# Fitting a minibinder to a mannose-6-phosphate isomerase

The binder covers a patchwork of loops, strand residues and helical side chains on its target, a cupin-superfamily mannose-6-phosphate isomerase from Bacteroidota.

Target sequence: MESQSKNEQLLILTDVIKVLVSNTETGNQYAIFEENVPPLGGPPPHTHPDEEVFYILEGEFEFIKNDLNHPFKALPGSVVHVGSNEVHTFKNVGKTPGKMIVMLTPGNLLDYFRAIGEPLTKNSDFPDLKKVPDFSQLNVEKVFQNAKAHNVAFIMPDIAKN

Starting binder: GFTPEEEEIIEELLAEMRAELEEEVAEYRRRLAAGEESEEEVEEKHEQKLLTITFTKYKQLVERVDASPSVLLSEVYRVVEEVLQ

A model of the two together, with the target as the first chain:
């Protein structure tokens, strides 16, 4: 798919992603996007092959990387690096919208976001990021249905060892 | 710890989660026994349903209970282990 302008924006569950440098522009060497996260927003714990770097611009986030028992805070100016296939999740624990710049390398995760996201093309399509989302209205099935095809795994207890 | 109100919310949501997981396990076993779908299809649908139940309940807890992701994830994962082990 041809790369869109730098204004490509997607709604991924509760978060708004604005693509700054598409992976298609770089020959899948990297991608960069801005992520705007409402209060209590954030993904479930997951892995993917892309390395991911989060640079916090606004808000207060709680991250987990690898060890689910050791959460840590990320504030404006913080950098969080997630290596290939490291388990991670985060939550905006502030009362206002959070903002971060995210770099992916290579950039395949952006294609996953395109598969599960809703394009935002008009101002009226954008959610009110100041509000806590109504989580009961989210359609999470397509997130899980598309994960395997994009090498994204969501973390569950190891049930197979039973 | 949790307020009494939060404890009641957690108990209610986890009881609902347990019931949904038990129903899915029963349905999963029925599909395997029926043999009308490939084993791969049955396993994939089961996995997706488990994820949906688990993370829907996780997000409901996030919305209503002021606690770290670590604590809330621990709660939902424990129920998964109890039902599926």
């Amino acid at each position: 798919m041809e790369s869109q302008s730098k204004n490509e924006q997607l709604l991924i569950l509760t978060d708004v992603i604005k693509v700054l440098v598409s992976n298609t522009e770089t020959g899948n060497q990297y991608a960069i996007f801005e992520e705007n996260v409402p209060p209590l927003g954030g993904p479930p714990p997951h892995t993917h092959p892309d390395e991911e770097v989060f640079y916090i611009l606004e808000g207060e986030f709680e991250f987990i990387k690898n060890d689910l028992n050791h959460p840590f805070k990320a504030l404006p100016g913080s950098v969080v690096h997630v290596g290939s296939n490291e388990v991670h999740t985060f939550k905006n624990v502030g009362k206002t919208p959070g903002k971060m710049i995210v770099m992916l390398t290579p950039g395949n995760l952006l294609d996953y976001f395109r598969a599960i996201g809703e394009p935002l093309t008009k101002n009226s399509d954008f959610p009110d990021l100041k509000k806590v989302p109504d989580f009961s209205q989210l359609n999470v099935e397509k997130v899980f249905q598309n994960a395997k095809a994009h090498n994204v795994a969501f973390i569950m207890p190891d049930i197979a060892k039973n | 710890g949790f307020t009494p109100e939060e404890e009641e919310i957690i108990e209610e949501l986890l009881a609902e989660m347990r019931a949904e997981l038990e129903e899915e396990v029963a349905e999963y076993r029925r599909r395997l026994a029926a043999g009308e779908e490939s084993e791969e299809e049955v396993e994939e649908k089961h996995e997706q349903k488990l994820l949906t139940i688990t993370f829907t309940k996780y997000k409901q807890l996030v919305e209503r209970v002021d606690a770290s992701p670590s604590v809330l994830l621990s709660e939902v994962y424990r129920v998964v282990e109890e039902v599926l082990q």

The 85-residue binder meets this surface mainly with its second and third helices. All structures and binding effects here are computed predictions, not experimental measurements. Each variant alters the working design, the best binder so far, and is compared with it.

## 1. Y77F

Problem: What does Y77F do in the binder's third helix?

Solution: It ranks far worse and is dropped. Phenylalanine still touches target Leu68 and Pro157, but lacks the hydroxyl that hydrogen-bonds to the target's Ile155 backbone, a likely source of the penalty.

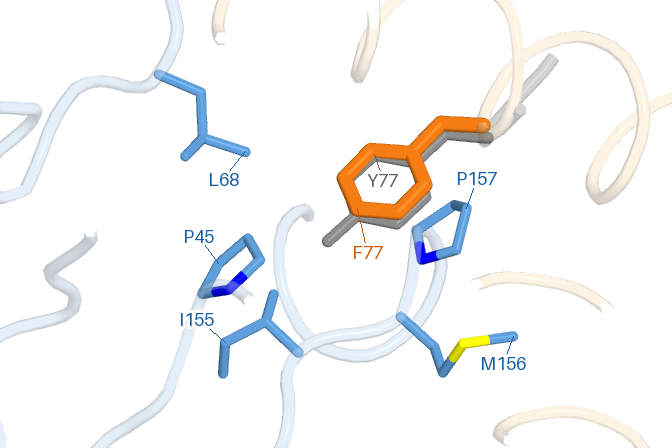
Y77F near target Leu68, Ile155 and Pro157, with the old side chain gray, the new one orange and target residues blue. Here and below, any dashes link polar atoms that lie close in one sampled model; only those that persist from model to model count as bonds in the text.

## 2. P69I and Y77F

Problem: What if Y77F comes with P69I, early in the same helix?

Solution: The pair is predicted to stabilize the complex, and both changes are kept. Proline touches target Glu62 and Lys91; isoleucine adds Ile64, Thr89 and Phe90. Unlike proline, it has a backbone NH, and it makes a backbone hydrogen bond to target Glu62. Binder Phe77 now rests on target Met156 and Pro157. Since Y77F alone hurts, P69I probably supplies the gain.

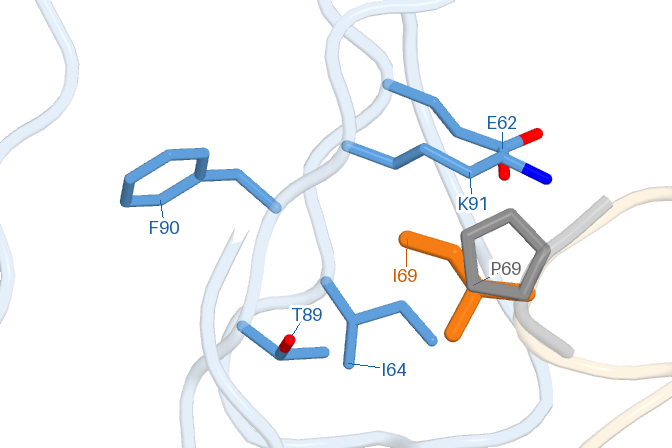
P69I with target Glu62, Ile64, Thr89, Phe90 and Lys91.

## 3. F55Y

Problem: How does F55Y fare in the second helix?

Solution: It is expected to enhance affinity and joins the working design. The ring keeps target Pro44, Pro45 and Phe144, leaves Met156, and hydrogen-bonds to the Ile155 backbone, plausibly replacing the bond lost with binder Tyr77. Binder Phe77 shifts from target Met156 to Ile155.

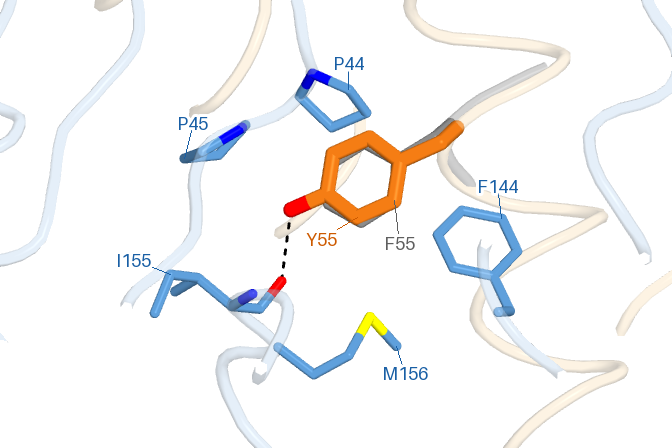
F55Y among target Pro44, Pro45, Phe144 and Ile155.

## 4. L50Y

Problem: What follows from L50Y, in the second helix?

Solution: The variant ranks worse and is discarded. Leucine only grazes target Met156, while tyrosine lies against Met156 and Ile159. However, binder Leu51 loses target Phe154, so the bulkier ring may disturb its neighbor's fit.

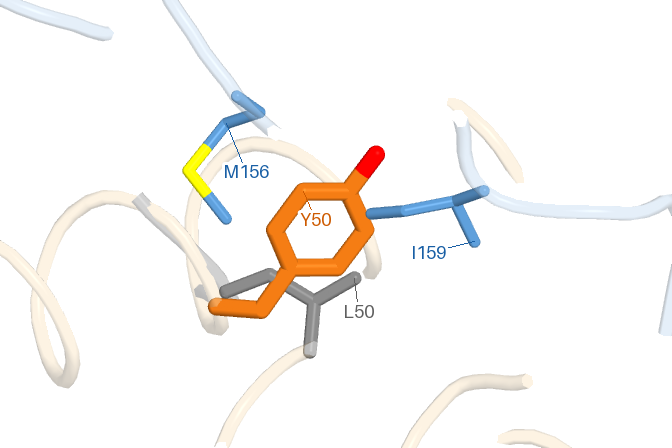
L50Y beside target Met156 and Ile159.

## 5. V62I

Problem: Does V62I, late in the second helix, matter?

Solution: Predicted affinity hardly moves, so valine stays. Both side chains touch target Leu40; isoleucine's extra carbon also reaches Lys91, to no evident benefit.

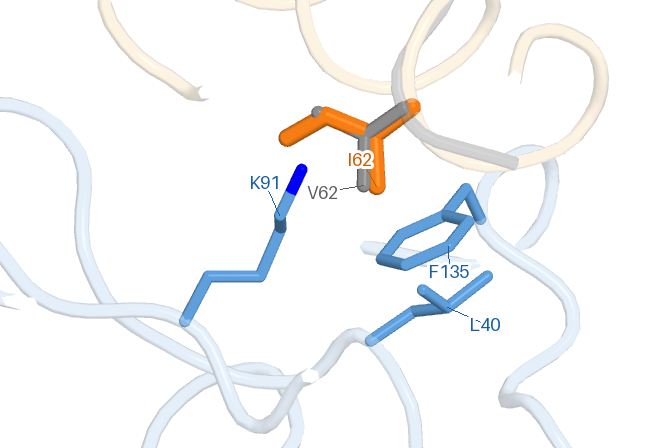
V62I near target Leu40 and Lys91.

## 6. L51V and S70F

Problem: How do L51V in the second helix and S70F in the third fare together?

Solution: They are predicted to destabilize the complex greatly, and neither is kept. The shorter valine holds target Phe144 and Met156 but loses Phe154. Phenylalanine trades serine's hydrogen bond to the target's Leu68 backbone for contact with Asn69. Either change could be responsible.

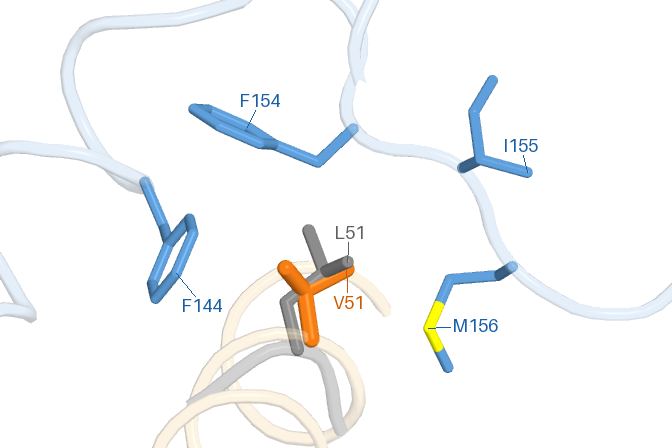
L51V facing target Phe144, Phe154 and Met156.

## 7. S70M

Problem: What about S70M on its own?

Solution: It ranks about the same, and serine remains. Methionine gives up the bond to target Leu68 and leans on Asn69 and Pro71. That bond therefore seems replaceable, at least by a flexible side chain.

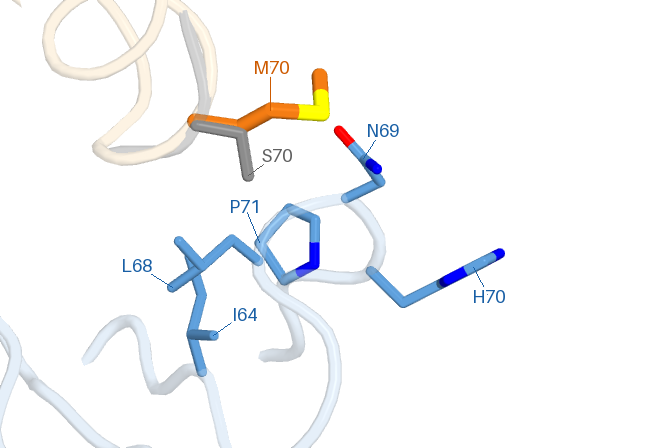
S70M along target Leu68, Asn69 and Pro71.

## 8. Y55R

Problem: What happens with Y55R in the second helix?

Solution: It ranks far worse and is rejected. No reliable bound arrangement emerges, so arginine's contacts are unknown. A flexible, charged side chain presumably suits target Pro44, Pro45 and Phe144 less well than tyrosine's flat ring.

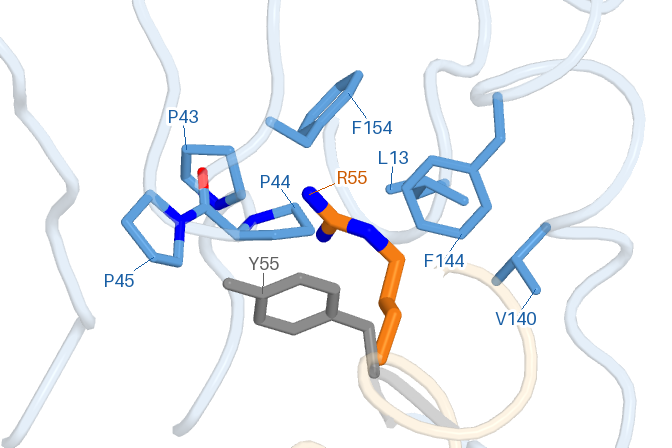
Y55R laid onto the earlier design's pose, near target Pro44, Pro45 and Phe144.

## 9. L72Q

Problem: What is the effect of L72Q in the third helix?

Solution: The prediction is essentially unchanged, so leucine stays. Leucine has no consistent target contact, whereas glutamine hydrogen-bonds to target Lys91. Such a bond may merely replace one to water.

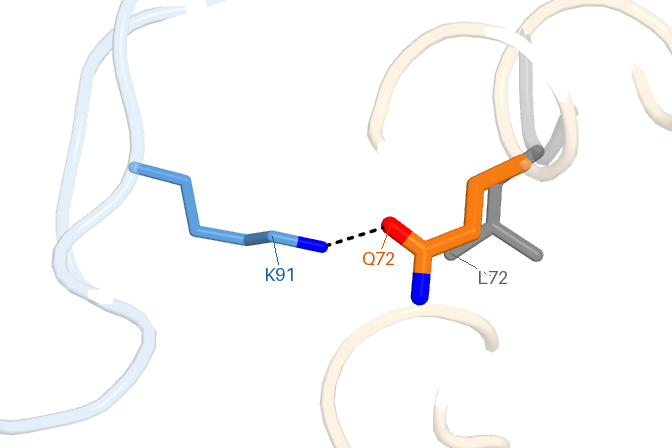
L72Q beside target Lys91.

## 10. T56F and S70F

Problem: What if S70F is paired with T56F in the second helix?

Solution: The combination is expected to hurt badly and is dropped. Threonine just brushes target Val140; Phe56 packs against Ser136 and Val140. Binder Phe70 again swaps the target Leu68 bond for Asn69 contact, and binder Tyr55 loses target Pro45 and its Ile155 bond. S70F appears in both poorly ranked pairs, but is never tested alone.

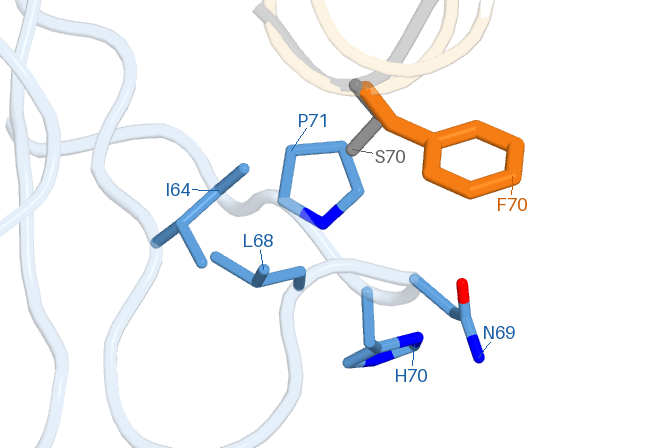
S70F near target Leu68, Asn69 and Pro71.

## 11. L51N

Problem: How does L51N compare in the second helix?

Solution: It is expected to reduce affinity, so leucine is retained. Of target Phe144, Phe154 and Met156, asparagine keeps only Phe144, and binder Tyr55 loses target Pro45 and its Ile155 bond. This greasy patch appears to prefer a full-sized hydrophobic partner.

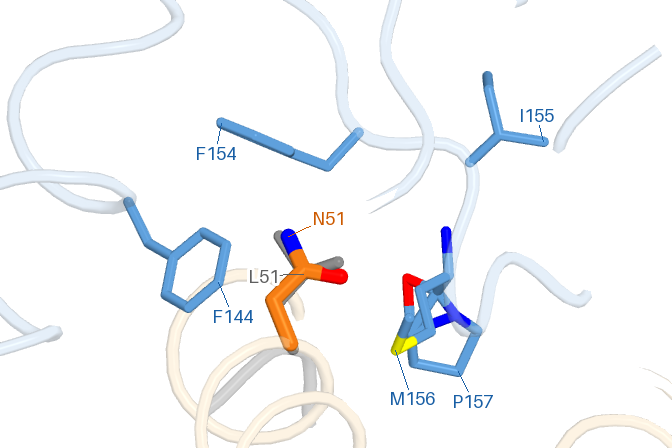
L51N facing target Phe144, Phe154 and Met156.

## 12. E81Q

Problem: What does E81Q do late in the third helix?

Solution: It ranks level with the working design and is not adopted. Glutamine keeps glutamate's contact with target Pro157 and adds a hydrogen bond to the Asp158 backbone. Neither that bond nor the charge seems decisive.

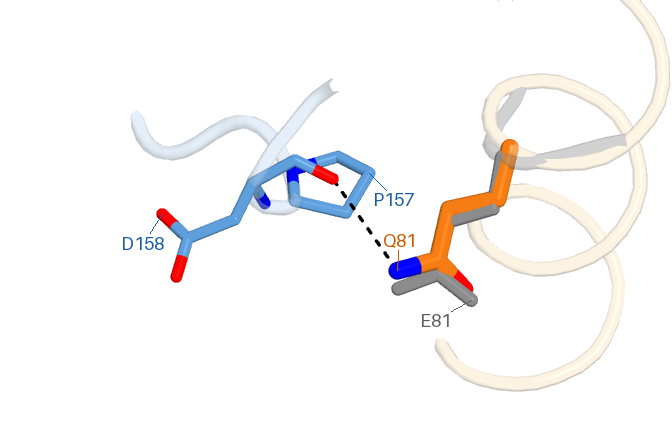
E81Q beside target Pro157 and Asp158.

## 13. L73N

Problem: What comes of L73N in the third helix?

Solution: A large destabilization of the complex is predicted, and leucine stays. Leucine sits against target Pro45, which the polar asparagine scarcely reaches. Binder Tyr55 loses target Pro45 and its Ile155 bond, and binder Ser70 its bond to target Leu68. Leu73 may thus help seat both helices.

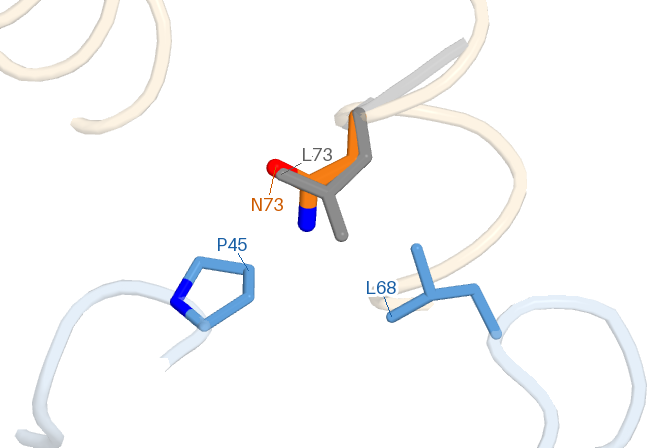
L73N near target Pro45 and Leu68.

## 14. L84Y

Problem: How does L84Y fare near the binder's C-terminus?

Solution: It is expected neither to help nor to hurt, and is left out. Leucine has no steady target contact in this model; tyrosine reaches target Ile159, perhaps too peripherally to matter.

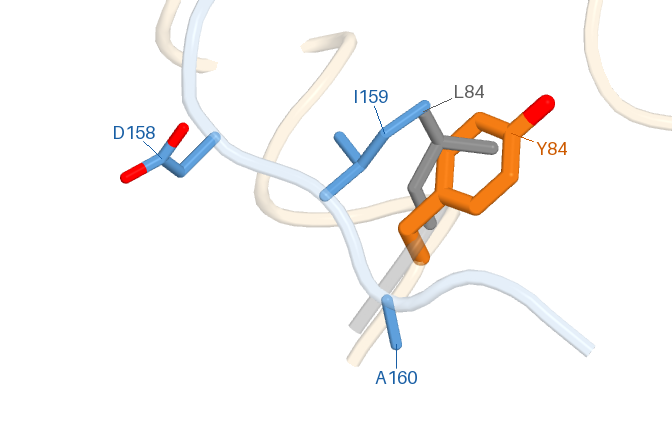
L84Y near target Ile159.

## 15. K59Y

Problem: What does K59Y do in the second helix?

Solution: It is expected to help and is carried forward. Like lysine, tyrosine hydrogen-bonds to the target's Gly42 backbone and touches Phe135, but it also covers Pro44, Leu138 and Val140. This nonpolar packing apparently outweighs the target contacts lost by binder Thr52 and Val62.

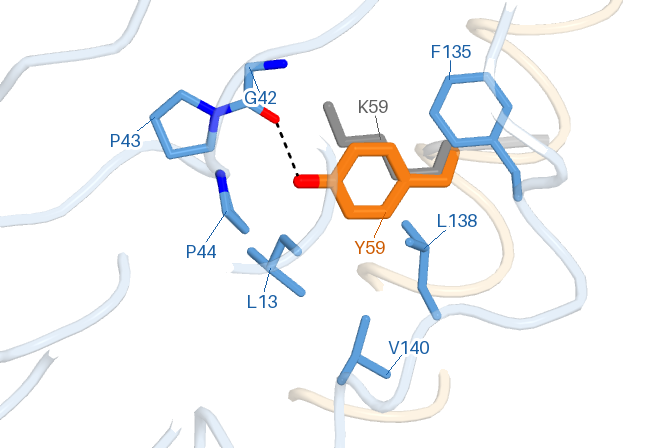
K59Y among target Gly42, Pro44, Phe135, Leu138 and Val140.

## 16. E63R

Problem: What about the charge reversal E63R, late in the second helix?

Solution: The ranking barely shifts, so glutamate remains. Both residues touch target Phe135, and arginine also reaches Val132. The sign of the charge seems unimportant here.

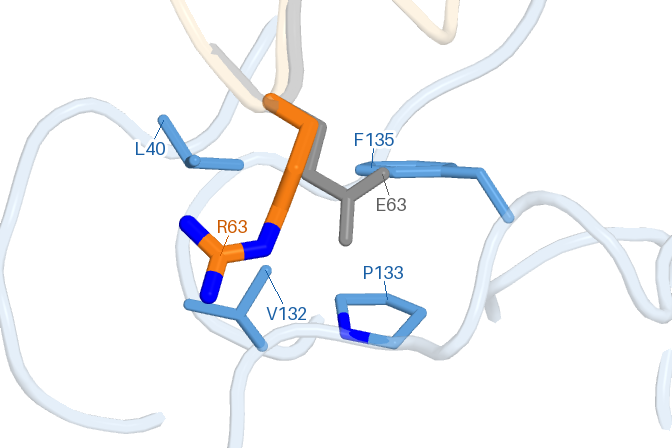
E63R beside target Val132 and Phe135.

## What this target favors

The best design combines F55Y, K59Y, P69I and Y77F. It ranks far better than the start, with a confidently predicted interface.

Final binder: GFTPEEEEIIEELLAEMRAELEEEVAEYRRRLAAGEESEEEVEEKHEQKLLTITYTKYYQLVERVDASISVLLSEVFRVVEEVLQ

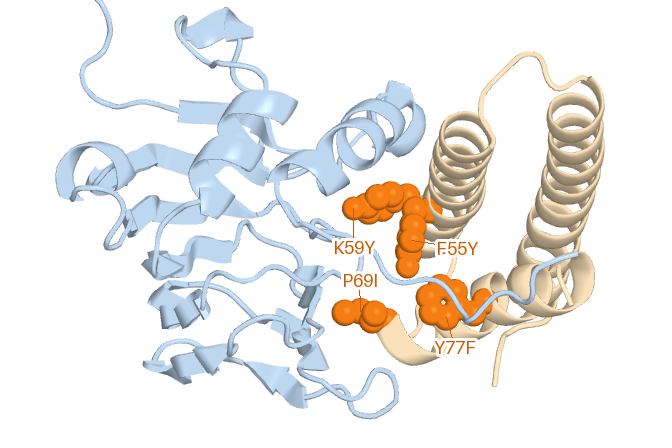
The final complex, with the target pale blue, the binder pale orange and side chains that differ from the start as orange spheres.

The predictions favor tyrosines at binder positions 55 and 59, pairing rings on nonpolar surface with hydrogen bonds to the target backbone at Ile155 and Gly42. They favor isoleucine over proline at binder position 69, against the target strands around Glu62 and Phe90. Binder Leu51 suits target Phe144, Phe154 and Met156, and binder Leu73 suits target Pro45. Binder Phe77 covers target Pro157, but is never shown to improve on tyrosine.

The predictions argue against asparagine at binder positions 51 and 73, arginine at 55 and tyrosine at 50, and less certainly against phenylalanine at 70. Extra contacts at binder positions 62, 63, 72, 81 and 84 bring no clear predicted gain.